# Editing an antibody Fv against a winged helix-turn-helix regulator

A methionine set among acidic helix residues marked the site on this winged helix-turn-helix transcriptional regulator, alongside arginine-rich strands and a loop. All structures and binding effects here were predicted, not measured.

Target: MMTIYEALAEPMRRRILDLLRERPRLVGELVDLLGVSQPLVSKHLRVLREVELVRVRQDAQRHWYELRLEPLMEIDDWLASYRRLWESNFERLDDLLNKLQDEENQHDESHSDR

Starting Fv: VH: QVQLVQSGAEVKKPGASVKVSCKASGYKFRYFAIHWVRQAPGQGLEWMGYINPYRDETNYHQNFKDRVTMTRDTSISTAYMELSRLRSDDTAVYYCARAQSSVFPYSDFAPWGQGTTVTVSS VL: DIVMSQSPSSLSASVGDRVTITCKSSQSLDYGYDDGFAVAWYQQKPGKSPKLLIYWAAIRESGVPDRFSGSGSGTDFTLTISSLQPEDFATYYCQQSYRGSTFGQGTKLEIK

Predicted starting complex, target first:
């Protein structure tokens, strides 16, 4: 099975997701907006469906595609752990800088007392 | 099983506040909005607002925005609705319901909680 | 707010009857290629919470019997029960989710 990252690497698939961000759309509407063939759009939609970034809902003879945010929310959760690490490192840097300032003040006072 | 279980019935005096809880299970709580809908005795459904637990985003109907606060605790998959300055016409059953779309701020609702009866009487 | 005007307000029918409940929005619920995907129908039995029947105007929720169907576009939407069963006694609500969320006032369905 293709990974979500492989699915997102293709610029056409990202354009499809951007269009679905606004509202659900029929395949024909995506074809019109993207200016490419219906077989190509359908192929990309199949890939997006396999990684659960879209789903199809049927209304009689029509197939509506809608965006699913769940896989992107999982990526965002993963990235948040790196953001927290980065934020934590700035907090530790601030603490270190404060300690060095205090130690410089104590060292300078000790050095002066000589 | 996707499920929403609400806190028990409450009896309040005018001017008080009530806080109703809605505990979700069987799905990723952070990914779907929780809407609150109330129903006065013998009346229809009245939408109050929603909370999106992903970013703690809220949107309140104009009729309630000065008195309602919706919150969540993602660590226990629970949404809360607090209504202040209660009056007798706030007597109703209060429902939580999950939006079925993770994308659009408004959608169809499934499932619904079992409802919490709030009675406001002097 | 978009008003959802539901009719009739109450209805008496016999088991086996075909019933139709209508909902009219105060403005078009148009999303371009198709109207009405922002419309849902709910069933509520006495003392119970609402249950989703139909979403996107016409799509049955999982587990909903085939006798329930929805249709409509623009401002006019209908819920049809093709052959009424004893368990269908309930109040039915339409909902728009196009801008904000509003419910129709309800239709109480009673058996004769």
């Amino acid at each position: 099975m293709m990974t979500i990252y492989e699915a997102l690497a293709e610029p056409m698939r990202r354009r499809i997701l951007d269009l679905l961000r606004e509202r659900p759309r029929l395949v024909g509407e995506l074809v019109d907006l993207l200016g490419v063939s219906q077989p190509l759009v359908s192929k990309h939609l199949r890939v997006l469906r396999e990684v659960e970034l879209v789903r199809v809902r049927q209304d009689a003879q029509r197939h509506w595609y809608e965006l699913r945010l769940e896989p992107l929310m999982e990526i965002d959760d993963w990235l948040a752990s790196y953001r927290r690490l980065w934020e934590s490192n700035f907090e530790r840097l601030d603490d270190l800088l404060n300690k060095l300032q205090d130690e410089e003040n104590q060292h300078d006072e000790s050095h002066s007392d000589r | 099983q996707v499920q929403l279980v609400q806190s028990g019935a409450e009896v309040k005096k005018p001017g008080a506040s009530v806080k109703v809880s809605c505990k979700a299970s069987g799905y990723k709580f952070r990914y779907f909005a929780i809407h609150w809908v109330r129903q006065a005795p013998g009346q229809g459904l009245e939408w109050m607002g929603y909370i999106n637990p992903y970013r703690d985003e809220t949107n309140y109907h104009q009729n309630f925005k000065d008195r309602v606060t919706m919150t969540r605790d993602t660590s226990i998959s629970t949404a809360y609705m607090e209504l202040s300055r209660l009056r007798s016409d706030d007597t109703a059953v209060y429902y939580c319901a999950r939006a079925q779309s993770s994308v659009f701020p408004y959608s169809d609702f499934a499932p619904w909680g079992q409802g919490t009866t709030v009675t406001v009487s002097s | 707010d978009i008003v959802m005007s539901q009719s009739p307000s109450s209805l008496s029918a016999s088991v086996g009857d075909r019933v139709t409940i209508t909902c009219k929005s105060s403005q078009s619920l148009d999303y371009g290629y198709d109207d009405g995907f922002a419309v849902a129908w709910y069933q509520q039995k006495p003392g119970k919470s609402p249950k989703l029947l139909i979403y996107w105007a016409a799509i049955r929720e999982s587990g909903v019997p085939d006798r329930f169907s929805g249709s409509g576009s623009g401002t006019d939407f209908t819920l049809t029960i093709s052959s009424l069963q004893p368990e269908d006694f309930a109040t039915y609500y339409c909902q728009q989710s196009y801008r904000g969320s509003t419910f129709g006032q309800g239709t109480k369905l009673e058996i004769k």

Binder residues are labelled HC (heavy chain) or LC (light chain), and unlabelled residues are the target's. Numbering is sequential along each chain. Each design was compared with its parent, the best design so far.

## HC Y31F and S102G

HC Tyr31 lay against Glu70, Met73 and Glu74, while HC Ser102 hydrogen-bonded to Glu70 and the Leu69 backbone. Computed binding went down. No reliable pose emerged, but either lost hydroxyl could have mattered.

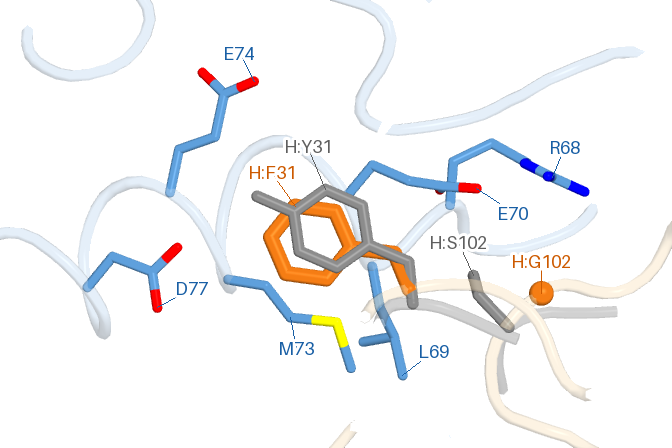
HC Y31F and S102G near Leu69, Glu70 and Met73, with old side chains gray, new ones orange and target residues blue. The close-ups each come from a single predicted structure, whose polar contacts are dashed; the description keeps to bonds found in a majority of the models.

## HC S102V and D108E, LC D34Y and W56Y

HC Ser102 bonded to Leu69 and Glu70, HC Asp108 had no stable partner, LC Asp34 paired with Arg62, and LC Trp56 touched Pro24, Arg57, Trp64 and Glu66. The calculation disfavored this design. Its placement was uncertain, leaving the cause open.

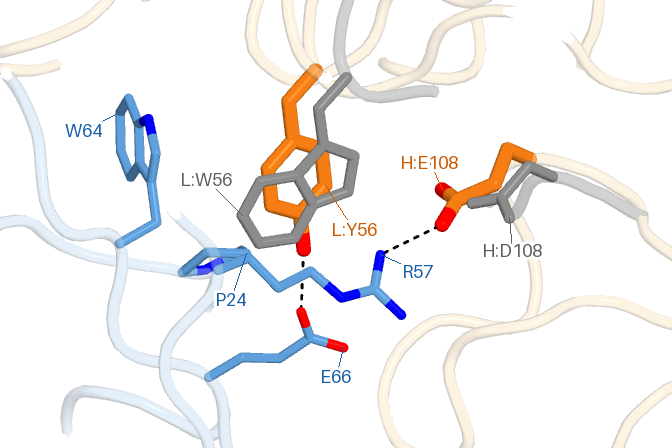
LC W56Y and HC D108E, with Pro24, Arg57, Trp64 and Glu66.

## HC R30P and S102M, LC Y33W and F37Y

Besides the hydrogen-bonding HC Ser102, these edits replaced HC Arg30 (paired with Asp77), LC Tyr33 (at Glu29 and Asp32) and LC Phe37 (on Pro24). The set was computed to be unfavorable. Without a dependable pose, lost polar bonds were only a possible explanation.

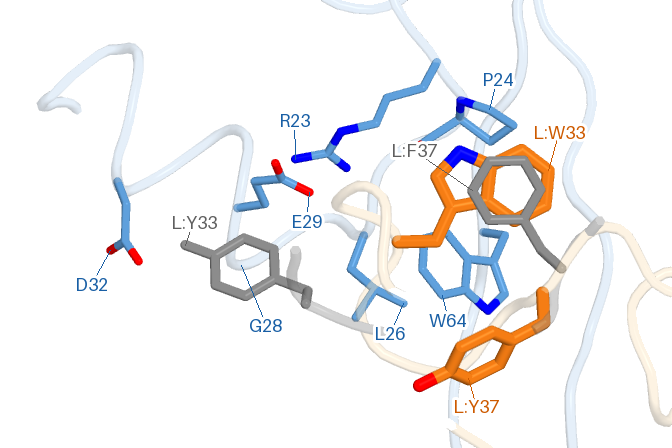
LC Y33W and F37Y overlaid on the parent's pose, near Pro24, Glu29 and Asp32.

## HC V103A

HC Val103, in CDR-H3, rested on Leu67 and Leu69. Computed binding rose sharply, and this design became the parent. Alanine kept both contacts, while HC Ser102 settled against Glu70 and HC Phe104 against Glu66. Trimming the branched side chain probably let the loop seat more closely.

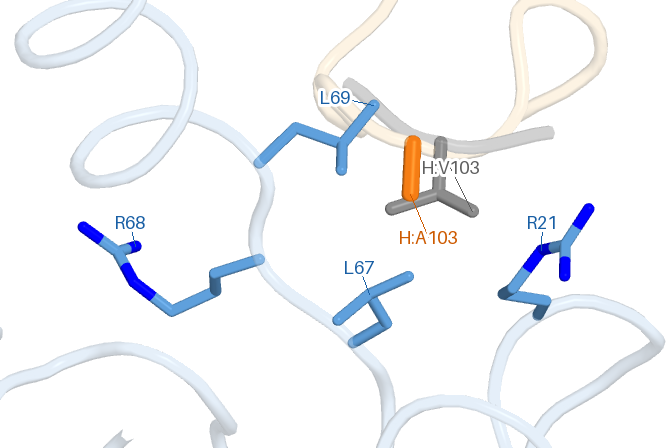
HC V103A beside Leu67 and Leu69.

## HC A103F, LC Y31D

HC Ala103 touched Leu67 and Leu69, and LC Tyr31 leaned on Arg23. The pair was strongly disfavored by the calculation. No trustworthy pose resulted; phenylalanine may have crowded the leucines, though its effect was not isolated.

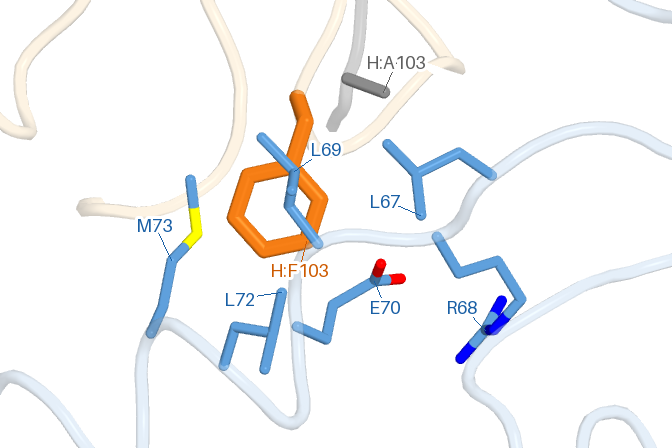
HC A103F overlaid on the parent's pose, near Leu67, Leu69 and Met73.

## HC Y54R, LC D34N

HC Tyr54, in CDR-H2, contacted Met73 and hydrogen-bonded to Asp76; LC Asp34 by now only grazed Arg62 and Trp64. The edits were computed to be favorable, and both were kept. In a shifted pose, HC Arg54 formed salt bridges with Asp76 and Asp77 and bonded to the Met73 backbone, while LC Asn34 had no lasting contact. Matching the helix's negative charge was the likely benefit, although either edit could have contributed.

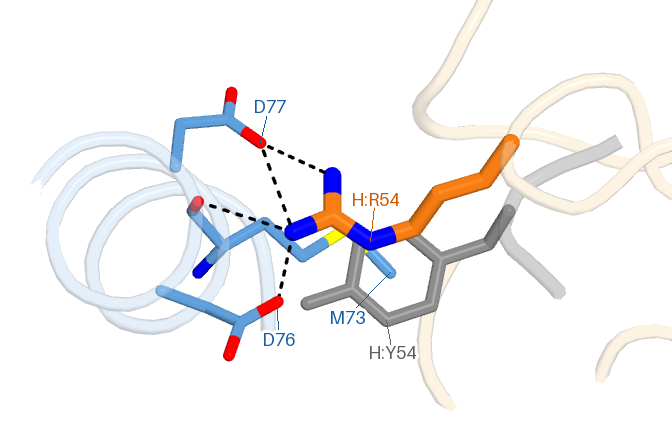
HC Y54R with Met73, Asp76 and Asp77.

## HC R30K, LC Y33G, I59V and S62G

HC Arg30 paired with Asp77, and LC Ile59 sat against Pro24, Arg57 and Trp64. LC Tyr33 and LC Ser62 skimmed Glu22 and Arg57, respectively. Computed binding fell. Lysine preserved the salt bridge, but the pose moved and valine merely brushed Gln58, suggesting a cost from lost packing.

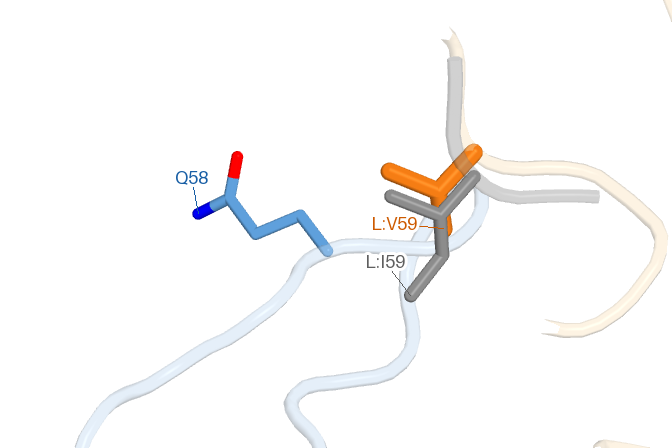
LC I59V near Gln58, with the parent overlaid on the new pose.

## HC R54I, LC W56L, I59M and S62Q

HC Arg54 engaged Asp76 and Asp77. In CDR-L2, LC Trp56 covered Arg23 and Pro24, LC Ile59 met Pro24, Arg57 and Trp64, and LC Ser62 grazed Arg57. The calculation disfavored the combination. The leucine and methionine reached Trp64 in an altered pose, but isoleucine retained only Met73, so the new contacts perhaps failed to repay the lost salt bridges.

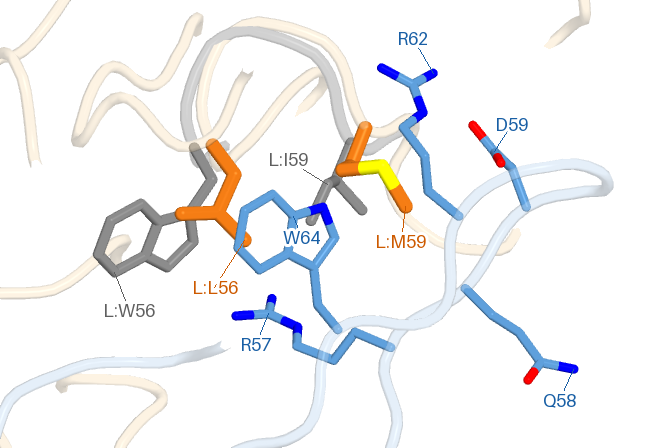
LC I59M and W56L near Asp59, Arg62 and Trp64, with the parent overlaid on the new pose.

## HC F104N

HC Phe104 lay along Arg21, Glu22, Arg23 and Pro24. This edit was computed to be unfavorable. Asparagine made no persistent contact, probably being too short to span that surface.

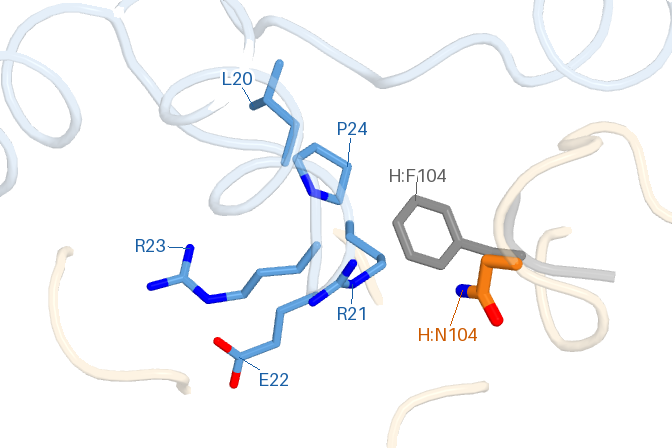
HC F104N beside the stretch from Arg21 to Pro24.

## HC S101V

HC Ser101 had only a glancing contact with Leu67. Computed binding dropped steeply. Valine hardly reached Arg55 and Glu66, and LC Tyr55 lost its hydrogen bond to Glu66. A branched, nonpolar group may have disturbed this polar area, though the contacts did not clearly explain so large a loss.

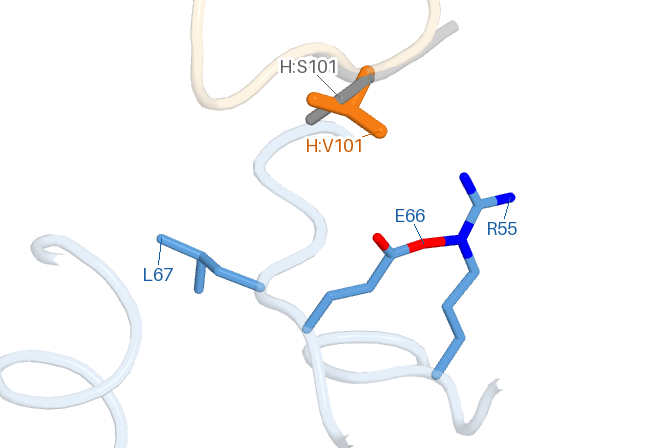
HC S101V near Arg55, Glu66 and Leu67.

## HC F104W, LC A58H

HC Phe104 spanned Arg21 to Pro24, while LC Ala58 sat at the fringe of Asp59 and Arg62. The calculation heavily disfavored the pair. Tryptophan bonded to the Arg21 backbone and histidine to Asp59, but the binder moved and LC Tyr55 left Glu66. The added bulk may have forced a poorer overall fit.

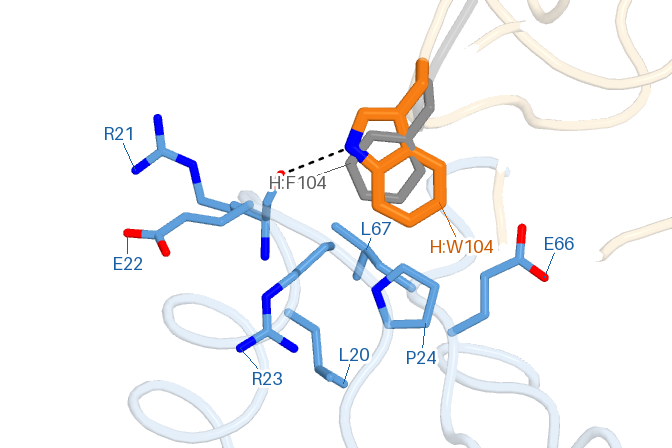
HC F104W with Arg21, Pro24 and Glu66.

## HC R54Y and S102P

HC Arg54 held Met73, Asp76 and Asp77, and HC Ser102 bonded to Leu69 and Glu70. Replacing both was computed to be highly unfavorable. Tyrosine scarcely met Asp76, and proline touched Leu69 and Met73 without hydrogen bonding. Losing polar anchors along the helix plausibly explained the decline.

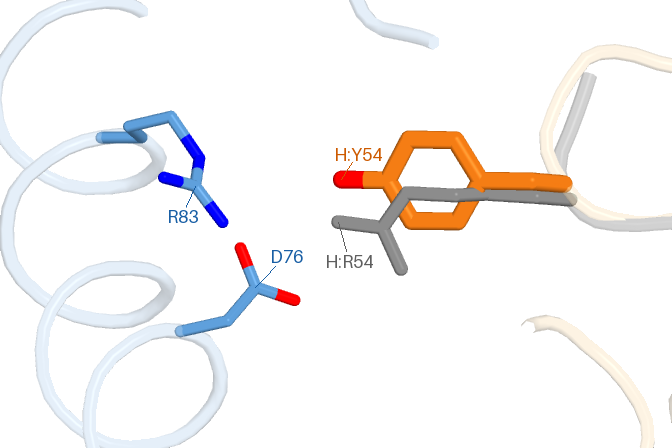
HC R54Y near Asp76 and Arg83, with the parent overlaid on the new pose.

## HC Y31L, LC A58N

HC Tyr31 covered Glu70, Met73 and Glu74 and hydrogen-bonded to Asp77; LC Ala58 brushed Asp59 and Arg62. Computed binding went far down. The pose changed, leucine missed Glu74 and Asp77, and HC Arg54 also lost Asp77, while asparagine stayed peripheral. Tyrosine's ring and hydroxyl probably suited this partly greasy, partly acidic surface better.

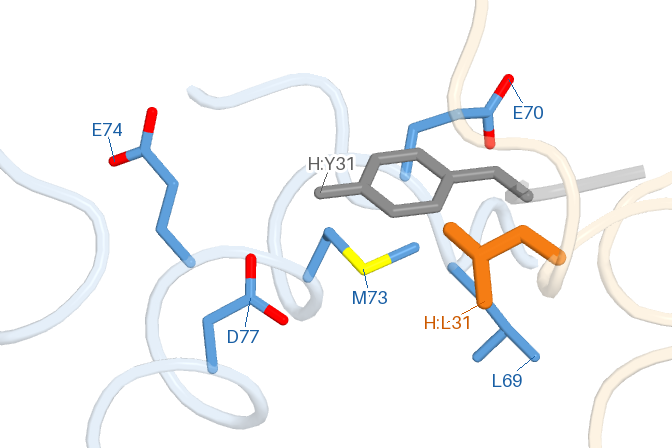
HC Y31L among Glu70, Met73, Glu74 and Asp77.

## HC F104R and Y106L, LC D35G and A58E

HC Phe104 lined Arg21 to Pro24, HC Tyr106 and LC Asp35 lacked stable partners, and LC Ala58 grazed Asp59 and Arg62. The calculation favored this design, which became the parent. LC Glu58 formed a salt bridge with Arg62 and lay against Trp64, whereas the other new residues made little or no contact. That charge pairing may have outweighed the lost ring, but no edit was tested alone.

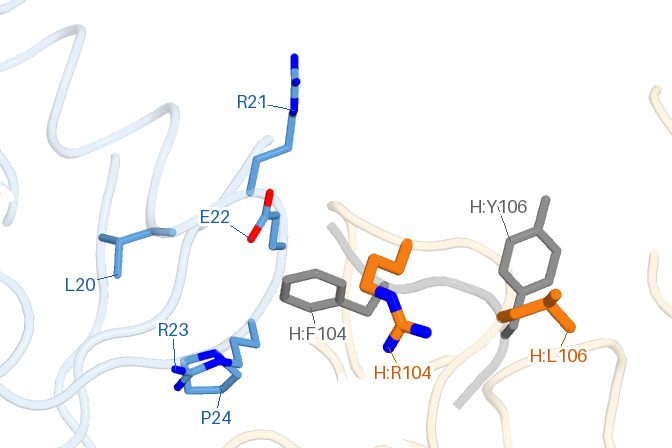
HC F104R and Y106L, with Arg21, Glu22 and Arg23.

## LC Y33K and N34D

In CDR-L1, LC Tyr33 bonded through its backbone to Arg23, which LC Asn34 lightly touched. Computed binding was essentially unchanged, so the parent stayed. Aspartate gained salt bridges with Arg23 and Arg25 while lysine found no steady partner; gain and loss may have cancelled.

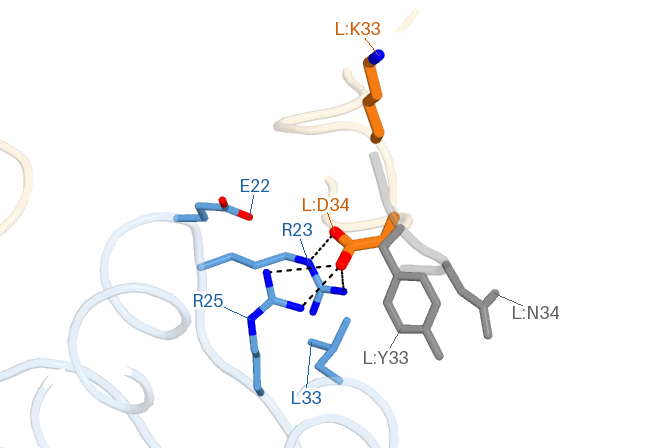
LC N34D and Y33K near Arg23 and Arg25, with the parent overlaid on the new pose.

## The edits in combination

The best design carried HC Y54R, V103A, F104R and Y106L with LC D34N, D35G and A58E. Its computed binding was far above the starting design's, and its interface was predicted with moderate confidence.

Final Fv: VH: QVQLVQSGAEVKKPGASVKVSCKASGYKFRYFAIHWVRQAPGQGLEWMGYINPRRDETNYHQNFKDRVTMTRDTSISTAYMELSRLRSDDTAVYYCARAQSSARPLSDFAPWGQGTTVTVSS VL: DIVMSQSPSSLSASVGDRVTITCKSSQSLDYGYNGGFAVAWYQQKPGKSPKLLIYWAEIRESGVPDRFSGSGSGTDFTLTISSLQPEDFATYYCQQSYRGSTFGQGTKLEIK

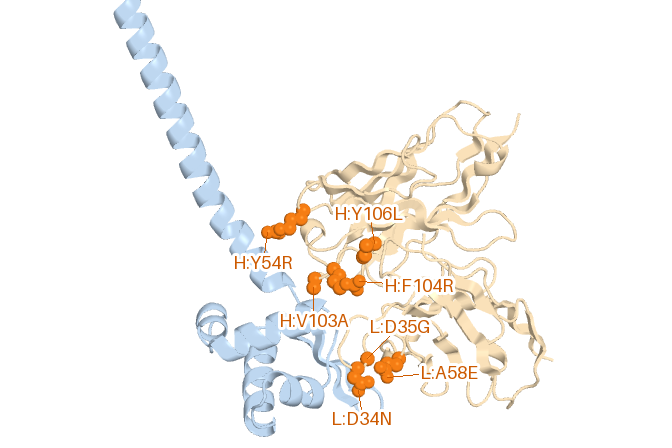
The final complex, with the target pale blue, the binder pale orange and changed side chains as orange spheres.

At the acidic helix, the predictions favored designs with arginines at HC 30 and HC 54 facing the Asp76 and Asp77 patch, tyrosine at HC 31 over Met73, and serine at HC 102 bonding to Leu69 and Glu70. Across the basic strands and loop, they favored packing from LC Trp56 and LC Ile59, a hydrogen bond from LC Tyr55 to Glu66, and an acid at LC 58 beside Arg62. These preferences were inferred from contacts and grouped edits.

Single edits gave firmer guidance: the calculation preferred alanine to valine at HC 103, serine to valine at HC 101, and phenylalanine to asparagine at HC 104, although arginine was tolerated there alongside other edits. Overall, the predictions favored keeping HC 101 to 103 small and avoiding new contacts that came at the expense of polar bonds to the helix or Glu66.